# Side-chain swaps in a minibinder against a plant checkpoint protein

The target is a checkpoint protein from Mesangiospermae.

Target sequence: MKFKAFLTENGVNLLEKRFLPALDKMGKVCHLFLTREKAYFLHNLLSGEGIQCVAQFHRETLFDDYRISSQNEDCIAFAIDISLLQRAVRSSVSICSEIGAAGSTANHLQIKLVKKLPPNCTQAMPFLTFETKGYKSAVIQDVPISKPLSRAQVLELQTALDMAQDLPPTLVQVPDLNQLQNFVDRMKHVGDLLNVSICKYGDLHLQISTTLITLGAEFRKLLVIGEKAVAPSEDRNLSAQTRSERAISRGDAQSVQVSVKHFSKSLQCHLAKPDCAFYGIAPRGACLTVIFQFFIPGTHQTDKSISLHCRLPVLDPGT

Starting binder sequence: MKVKIDTEDGLTLEVELNPDPPKNGIYVTQYASFKDKNYTYTARLDPDGNLYFDRKPRKKKKQ

Predicted complex (target, then binder):
Amino acid sequence: MKFKAFLTENGVNLLEKRFLPALDKMGKVCHLFLTREKAYFLHNLLSGEGIQCVAQFHRETLFDDYRISSQNEDCIAFAIDISLLQRAVRSSVSICSEIGAAGSTANHLQIKLVKKLPPNCTQAMPFLTFETKGYKSAVIQDVPISKPLSRAQVLELQTALDMAQDLPPTLVQVPDLNQLQNFVDRMKHVGDLLNVSICKYGDLHLQISTTLITLGAEFRKLLVIGEKAVAPSEDRNLSAQTRSERAISRGDAQSVQVSVKHFSKSLQCHLAKPDCAFYGIAPRGACLTVIFQFFIPGTHQTDKSISLHCRLPVLDPGT
Amino acid sequence: MKVKIDTEDGLTLEVELNPDPPKNGIYVTQYASFKDKNYTYTARLDPDGNLYFDRKPRKKKKQ
């Protein structure tokens, strides 16, 4: 099995400044899953516990001269420490400036999958190696990785990835994640379990309760993608709680309960600098999905070469 | 804005509700409620910063 590519200047910026910082907040280790056309950073897909994250890139977004070969339809997957990967990317930029001179951070950084025999070891170990070349010198940094996944393990990971990419039937857009973060930060002081209701006519209702105290927020007139409905005029002046209850009864809304800590943690993906986020509830209330959207610079059109989403476990599946 | 609710049972609830000006046409309402023995107290803050209070008798559950 072989993997070799060059990180572009854009790929370096996306990883070092945006996506690796965000992914590092989700967990220490992820799977790097490389296919013929795409690179994925996958957090927590195989265990089924806690927050799951999928960061996806078209190969051209991160890499030039992308060469991959394996007996698993050219798929390669392995576990990697995010903080070590981030340090290697950052150090490669600094080293390139010191030894390369012309086109410093704009120079391509070579990444390859290698096996090396470390000192005091009898077996070669796998690494993701960063090579920065200057005029007459090269600097090599080895990031340790897990043994590449077997054919059976790759198939298991692919199956989990396919399931994780199913979209909710209704998505609502939250254009200001800072506003949402501020509400959630206050809600964390009330309790542990957050009720999230999503409505086909653009309501997002967050509520947290103890036996005696309730704190809530309702976002209305959000943009809706997917299955839609028209709000009944008679519900216009109702409380958020009553409106959500009626919408659920009509089949126009779903409600789930998630950890408020998980909800707040997923918002650390703001470090990837998304332009907005969509929230939806998976079919049968299987999870709460947040999709972080990235626009093509200077437009409001989605950059389809990049995606980032999280799936939050539901503690009381399904209304 | 800090909202203080003094209940008839002698308990005090203090919550922070902050007006958030509408952004991108999004309509946000915040609320807090507290229950004592006989009443549910609700403070609601609309997008314009208007505070509304409501006190309603609790429905006691049938045993």

All structures and changes in binding here come from computation, not from measurement.

## Tyr31Ile and Ser33Leu

The first candidate changes two residues on the binder's third strand. Tyr31 hydrogen-bonds to the target's His205 and Gln207 and rests against its Gly216 and Gln241. The backbones of Tyr31 and Ser33 pair with target Gly216 and Thr214, respectively.

The swaps are computed to be unfavorable, so the starting design remains the incumbent. No reliable bound structure emerges, but isoleucine cannot make tyrosine's side-chain hydrogen bonds, a plausible cost.

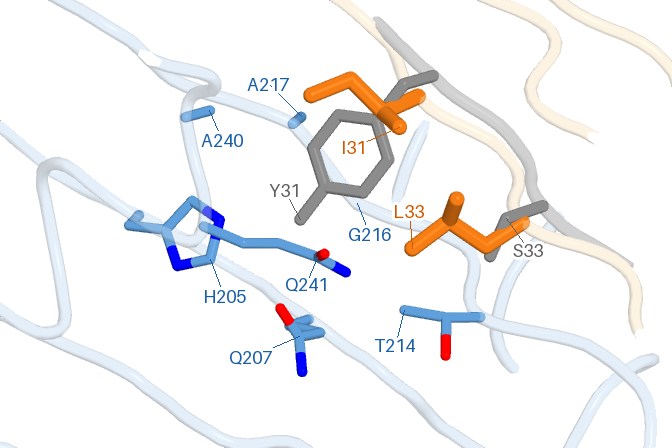
Tyr31Ile and Ser33Leu near target His205, Gln207 and Thr214, with old side chains gray, new ones orange and target residues blue. These views use one predicted model apiece and draw its polar contacts as dashes; the text goes by what most predictions agree on, which may be fewer bonds.

## Asn24Tyr and Ala32Asp

Binder Asn24 sits in a loop with no lasting target contact, while third-strand Ala32 grazes the target's Thr214 and Leu215.

This pair is computed to be strongly unfavorable, and the binder's placement becomes uncertain. Aspartate suits strands poorly and may put a charge beside a nonpolar leucine, though the bulky tyrosine could also contribute.

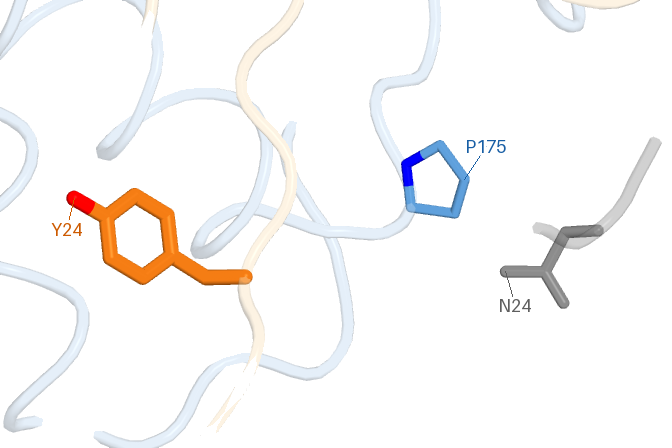
Asn24Tyr near target Pro175, with the variant laid onto the incumbent's pose.

## Asp20Met and Tyr31Lys

The binder's loop residue Asp20 lies against target Gln179, and its Tyr31 bonds to target His205 and Gln207.

The candidate is computed to be unfavorable and is set aside. Its contacts cannot be read with confidence, but a flexible, charged lysine seems a poor substitute for a flat ring tipped with a hydroxyl.

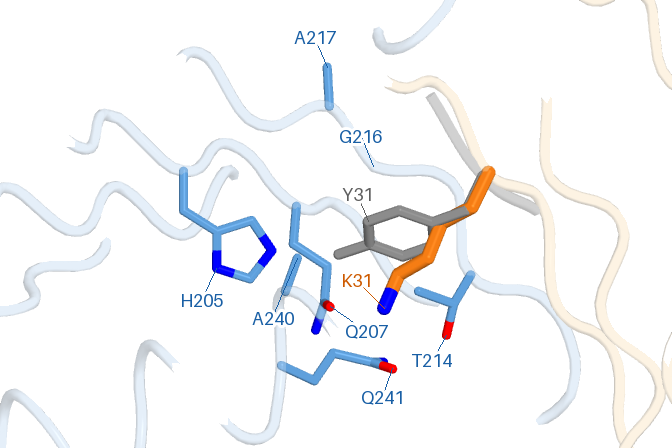
Tyr31Lys laid onto the incumbent's pose, near target His205, Gln207 and Gln241.

## Asn18Asp and Tyr27Glu

Asn18, in a binder loop, only brushes target Arg186. Tyr27, on the binder's third strand, makes a backbone hydrogen bond with target Arg220.

Together the swaps are computed to be strongly favorable, and both enter the new incumbent. Glu27 keeps the backbone bond, settles against target Lys221 and forms a salt bridge with it. Asp18 lightly touches target Gln179 and Arg186, while binder Glu16 gains packing and a backbone hydrogen bond with that arginine. The acids probably complement these basic patches, though their shares cannot be separated.

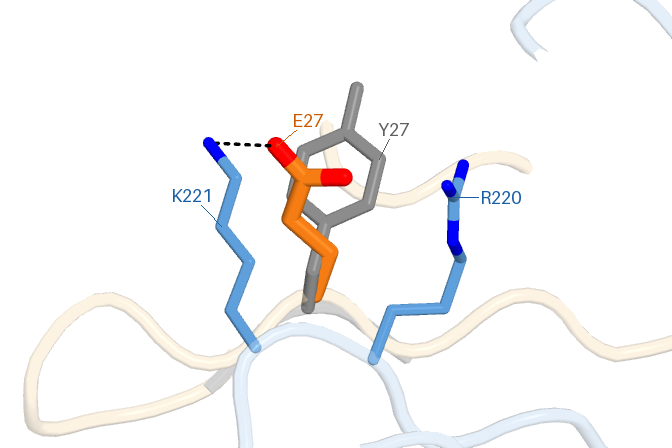
Tyr27Glu beside target Arg220 and Lys221.

## Asp18Tyr and Glu27Ile

Next, both new acids are replaced: Asp18, close to target Gln179 and Arg186, and Glu27, the partner of target Lys221.

The result is computed to be unfavorable, so the acids stay. Tyr18 lies against target Arg186, and Ile27 retains the backbone bond and lysine contact, but the salt bridge disappears. Binder Glu16 and Phe34 also lose some packing. Touching these basic residues appears to be worth less than matching their charge.

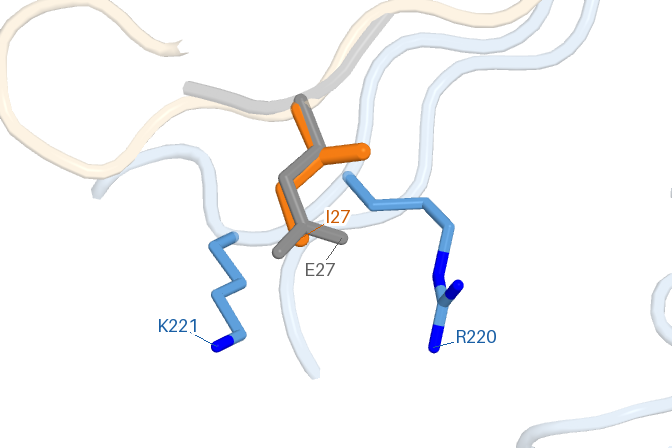
Glu27Ile beside target Arg220 and Lys221.

## Asp18Glu and Tyr31Val

This candidate lengthens binder Asp18, at the fringe of target Gln179 and Arg186, and shrinks binder Tyr31, which reaches target His205, Gln207 and Gln241.

It is computed to be strongly unfavorable. Glu18 still skims the arginine, whereas Val31 keeps only the backbone bond to target Gly216. Losing the tyrosine's hydrogen bonds and packing is the likelier cause, and it comes despite new contacts between binder Asp20 and target Gln179.

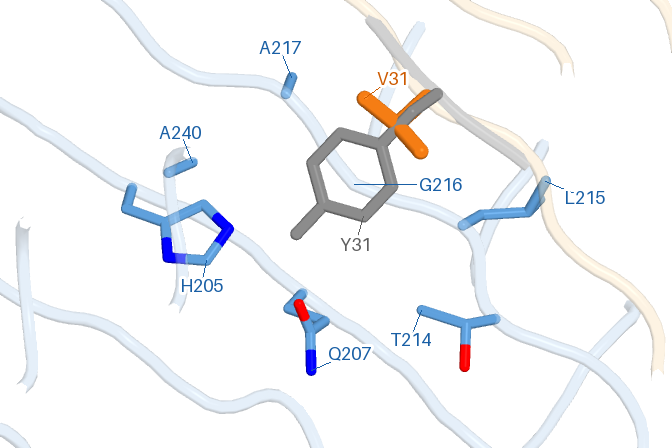
Tyr31Val among target His205, Gln207 and Gly216.

## Leu13Arg and Glu16Phe

On the binder's second strand, Leu13 makes glancing contact with target Ile213, and Glu16 holds target Arg186 through packing and a backbone hydrogen bond.

The effect is computed to be roughly neutral, and the incumbent stands. Arg13 has no consistent partner, and binder Phe34 slips off target Leu212. Phe16 preserves both arginine contacts, which suggests that they do not require a glutamate.

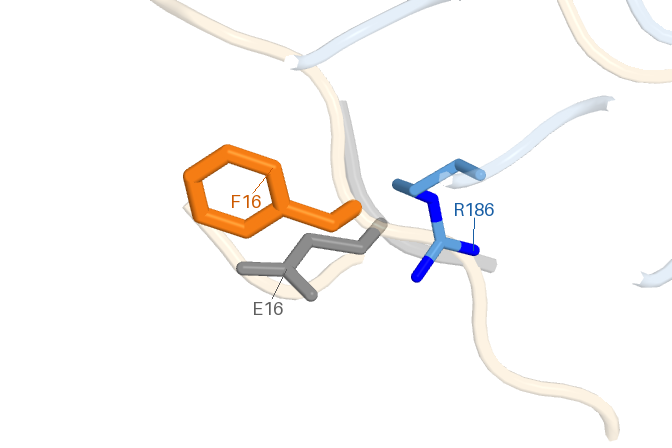
Glu16Phe next to target Arg186.

## Gln30Tyr and Phe34Ser

Back on the third strand, binder Gln30 hydrogen-bonds to target Arg186, and binder Phe34 covers target Leu212 and Ile213.

Replacing both is computed to be strongly unfavorable, with no trustworthy model of the complex. Serine probably gives up nonpolar contact, and tyrosine may fit poorly beside the target helix that carries Arg186. Either could be responsible.

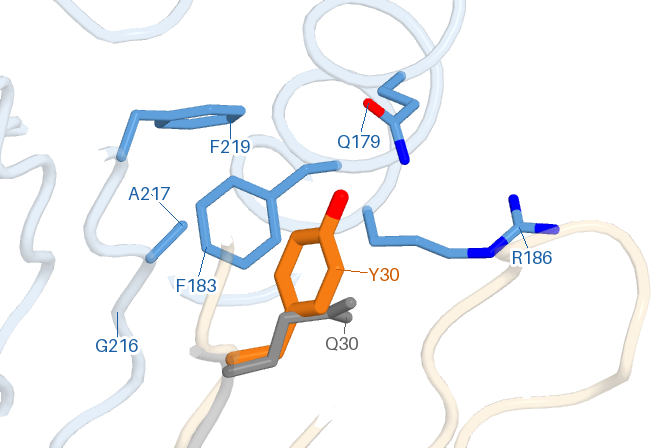
Gln30Tyr near target Phe183, Arg186 and Ala217.

## Tyr31Arg and Ala32Ser

Binder Tyr31, the partner of target His205 and Gln207, now changes along with its neighbor Ala32, which just reaches target Thr214 and Leu215.

These swaps are computed to be strongly unfavorable, and the bound arrangement is unresolved. Arginine can donate hydrogen bonds but presumably cannot reproduce the ring's fit. The serine's part is unknown.

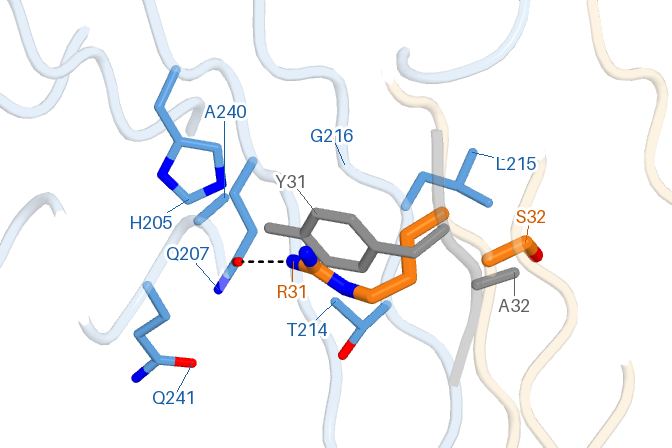
Tyr31Arg and Ala32Ser near target His205, Gln207, Thr214 and Leu215.

## Asn24Asp and Glu27Pro

In the incumbent, loop residue Asn24 brushes target Pro175, while Glu27 pairs with the backbone of target Arg220 and the charge of target Lys221.

The combination is computed to be unfavorable and is dropped. Asp24 remains peripheral. Pro27 nestles against both basic residues and even retains a backbone bond, but like isoleucine it forms no salt bridge. That loss, perhaps with proline's awkward geometry in a strand, could explain the result.

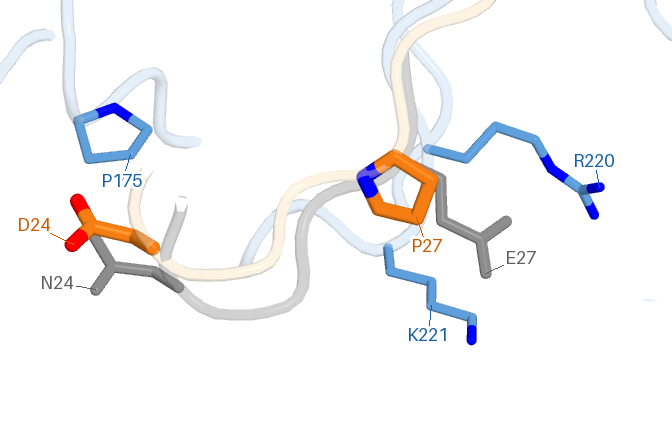
Glu27Pro and Asn24Asp with target Pro175, Arg220 and Lys221.

## Pro19Tyr and Asp20Val

These swaps are adjacent in a binder loop. Pro19 has no persistent target contact, and Asp20 at this stage only grazes target Gln179.

The pair is computed to be favorable, and both swaps carry forward. Val20 sits against Gln179, Tyr19 finds no stable partner, and binder Asp18 gains a salt bridge with target Arg186. Removing a rigid proline and a neighboring negative charge may help the loop present Asp18 to the arginine.

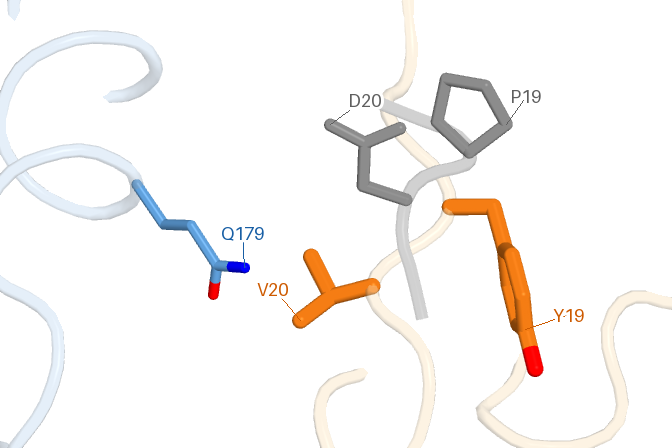
Asp20Val and Pro19Tyr near target Gln179.

## Val20Asp and Gln30Pro

Binder Val20, resting on target Gln179, returns to aspartate. Binder Gln30, which now leans on target Phe183, becomes proline.

Against the updated incumbent, this is computed to be unfavorable. Both positions keep their packing partners, and some contacts appear elsewhere, but binder Glu16 trades its backbone bond with target Arg186 for a salt bridge. The contacts give no clear explanation, although a mid-strand proline may strain the binder.

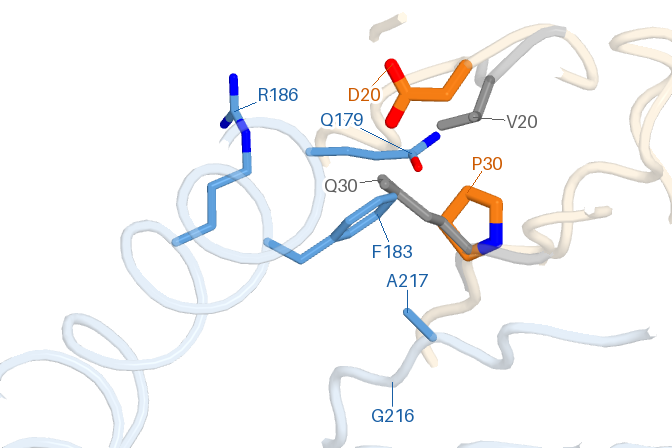
Gln30Pro and Val20Asp near target Gln179, Phe183 and Arg186.

## Gln30Tyr and Lys35Phe

Binder Gln30 touches target Phe183. Farther along the same strand, Lys35 lies against target Leu212 and pairs with its backbone.

This candidate is computed to be strongly unfavorable. Tyr30 contacts target Phe183 and Ala217, and Phe35 contacts target Leu212 and Ile213. However, the backbone bond at binder position 35 is gone, as is the one from binder Glu16 to target Arg186. Extra nonpolar contact apparently fails to make up for them.

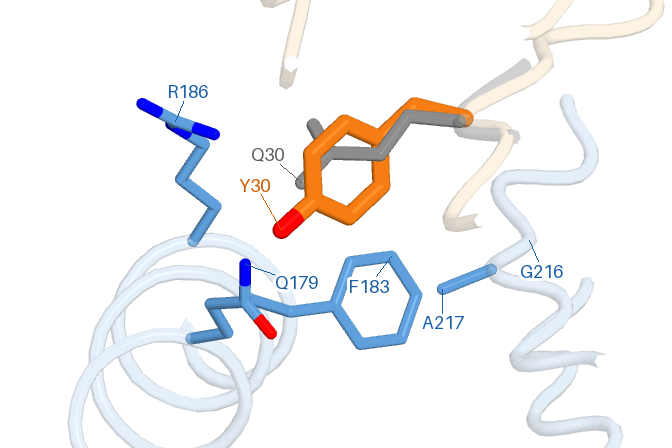
Gln30Tyr beside target Phe183, Arg186 and Ala217.

## Glu16Tyr and Gln30Tyr

Tyrosines replace binder Glu16, whose backbone bonds to target Arg186, and binder Gln30, next to target Phe183.

The change is computed to be unfavorable, leaving the incumbent in place. Tyr30 again meets target Phe183 and Ala217, while Tyr16 hardly reaches the arginine and lacks the backbone bond. Because phenylalanine at 16 preserves that bond in an earlier candidate, suspicion falls on Tyr30, although it is not tested alone.

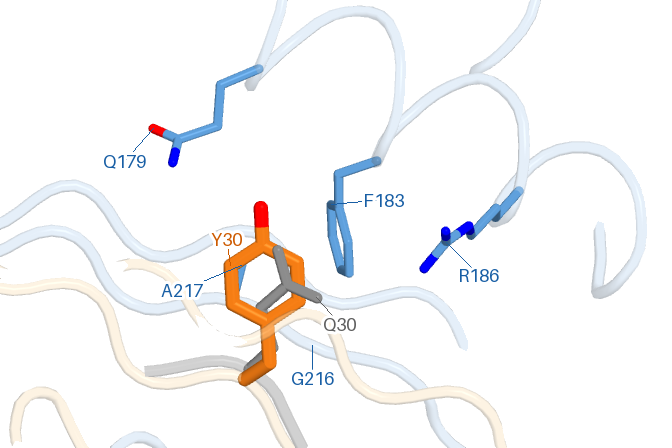
Gln30Tyr with target Gln179, Phe183, Arg186 and Ala217.

## Thr7Ser and Phe34Leu

Thr7, on the binder's first strand, makes no regular contact with the target. Binder Phe34 rests on target Ile213.

These swaps are computed to be favorable, and both are kept. Ser7 stays out of the interface, Leu34 only skims target Leu212 and Ile213, and binder Leu13 now presses against Ile213. The smaller side chain at 34 may make room for Leu13, but the contacts do not settle the cause.

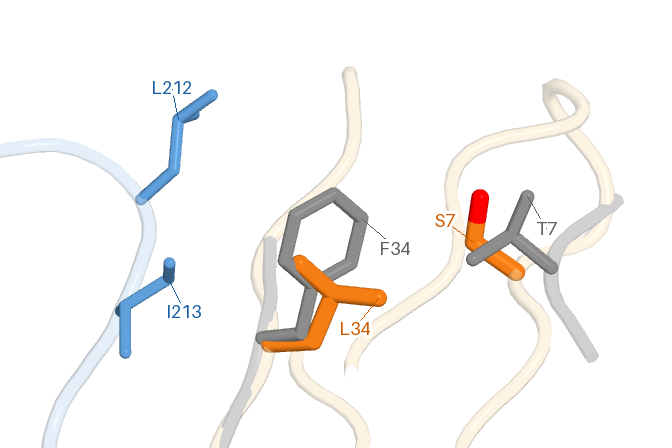
Phe34Leu and Thr7Ser, shown with target Leu212 and Ile213.

## What the predictions favor

The best design overall carries Thr7Ser, Asn18Asp, Pro19Tyr, Asp20Val, Tyr27Glu and Phe34Leu. Relative to the start, this set is computed to be strongly favorable, and its interface is modelled with confidence.

Final binder sequence: MKVKIDSEDGLTLEVELDYVPPKNGIEVTQYASLKDKNYTYTARLDPDGNLYFDRKPRKKKKQ

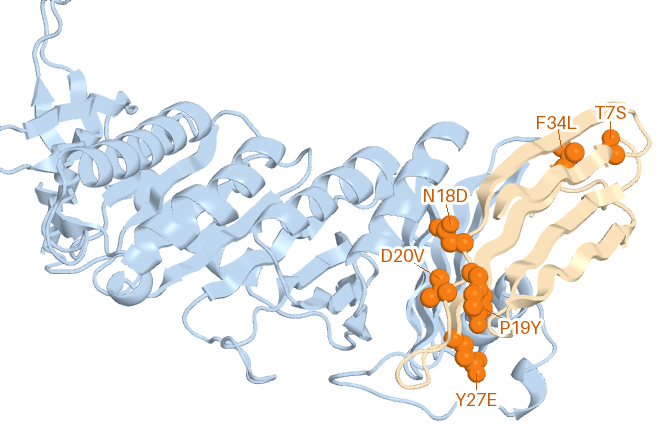
The final complex, with the target pale blue, the binder pale orange and side chains that differ from the start as orange spheres.

The predictions favor a binder that pairs strand to strand with this target. The backbones of binder residues 27, 29, 31, 33 and 35 bond to target Arg220, Glu218, Gly216, Thr214 and Leu212, respectively. Tyrosine appears especially suited to position 31, where it combines packing with hydrogen bonds to target His205 and Gln207.

Around that strand, the models prefer acids at binder positions 27 and 18, facing target Lys221 and Arg186. Nonpolar side chains supply much of the packing: binder Val20 meets target Gln179, binder Ile26 meets target Pro175 and Leu222, binder Val28 meets target Phe219, and the leucines at 13 and 34 sit by target Ile213. Glutamine is preferred at 30, beside target Phe183, while position 16 seems to matter mainly through its backbone.

The predictions argue against replacing binder Tyr31, removing the charge at 27, placing proline in the pairing strand or tyrosine at 30, putting polar residues at 32 or 34, and sacrificing the backbone bond at 35. Since every candidate combines two swaps, the patterns that recur at 27, 30 and 31 deserve the most weight.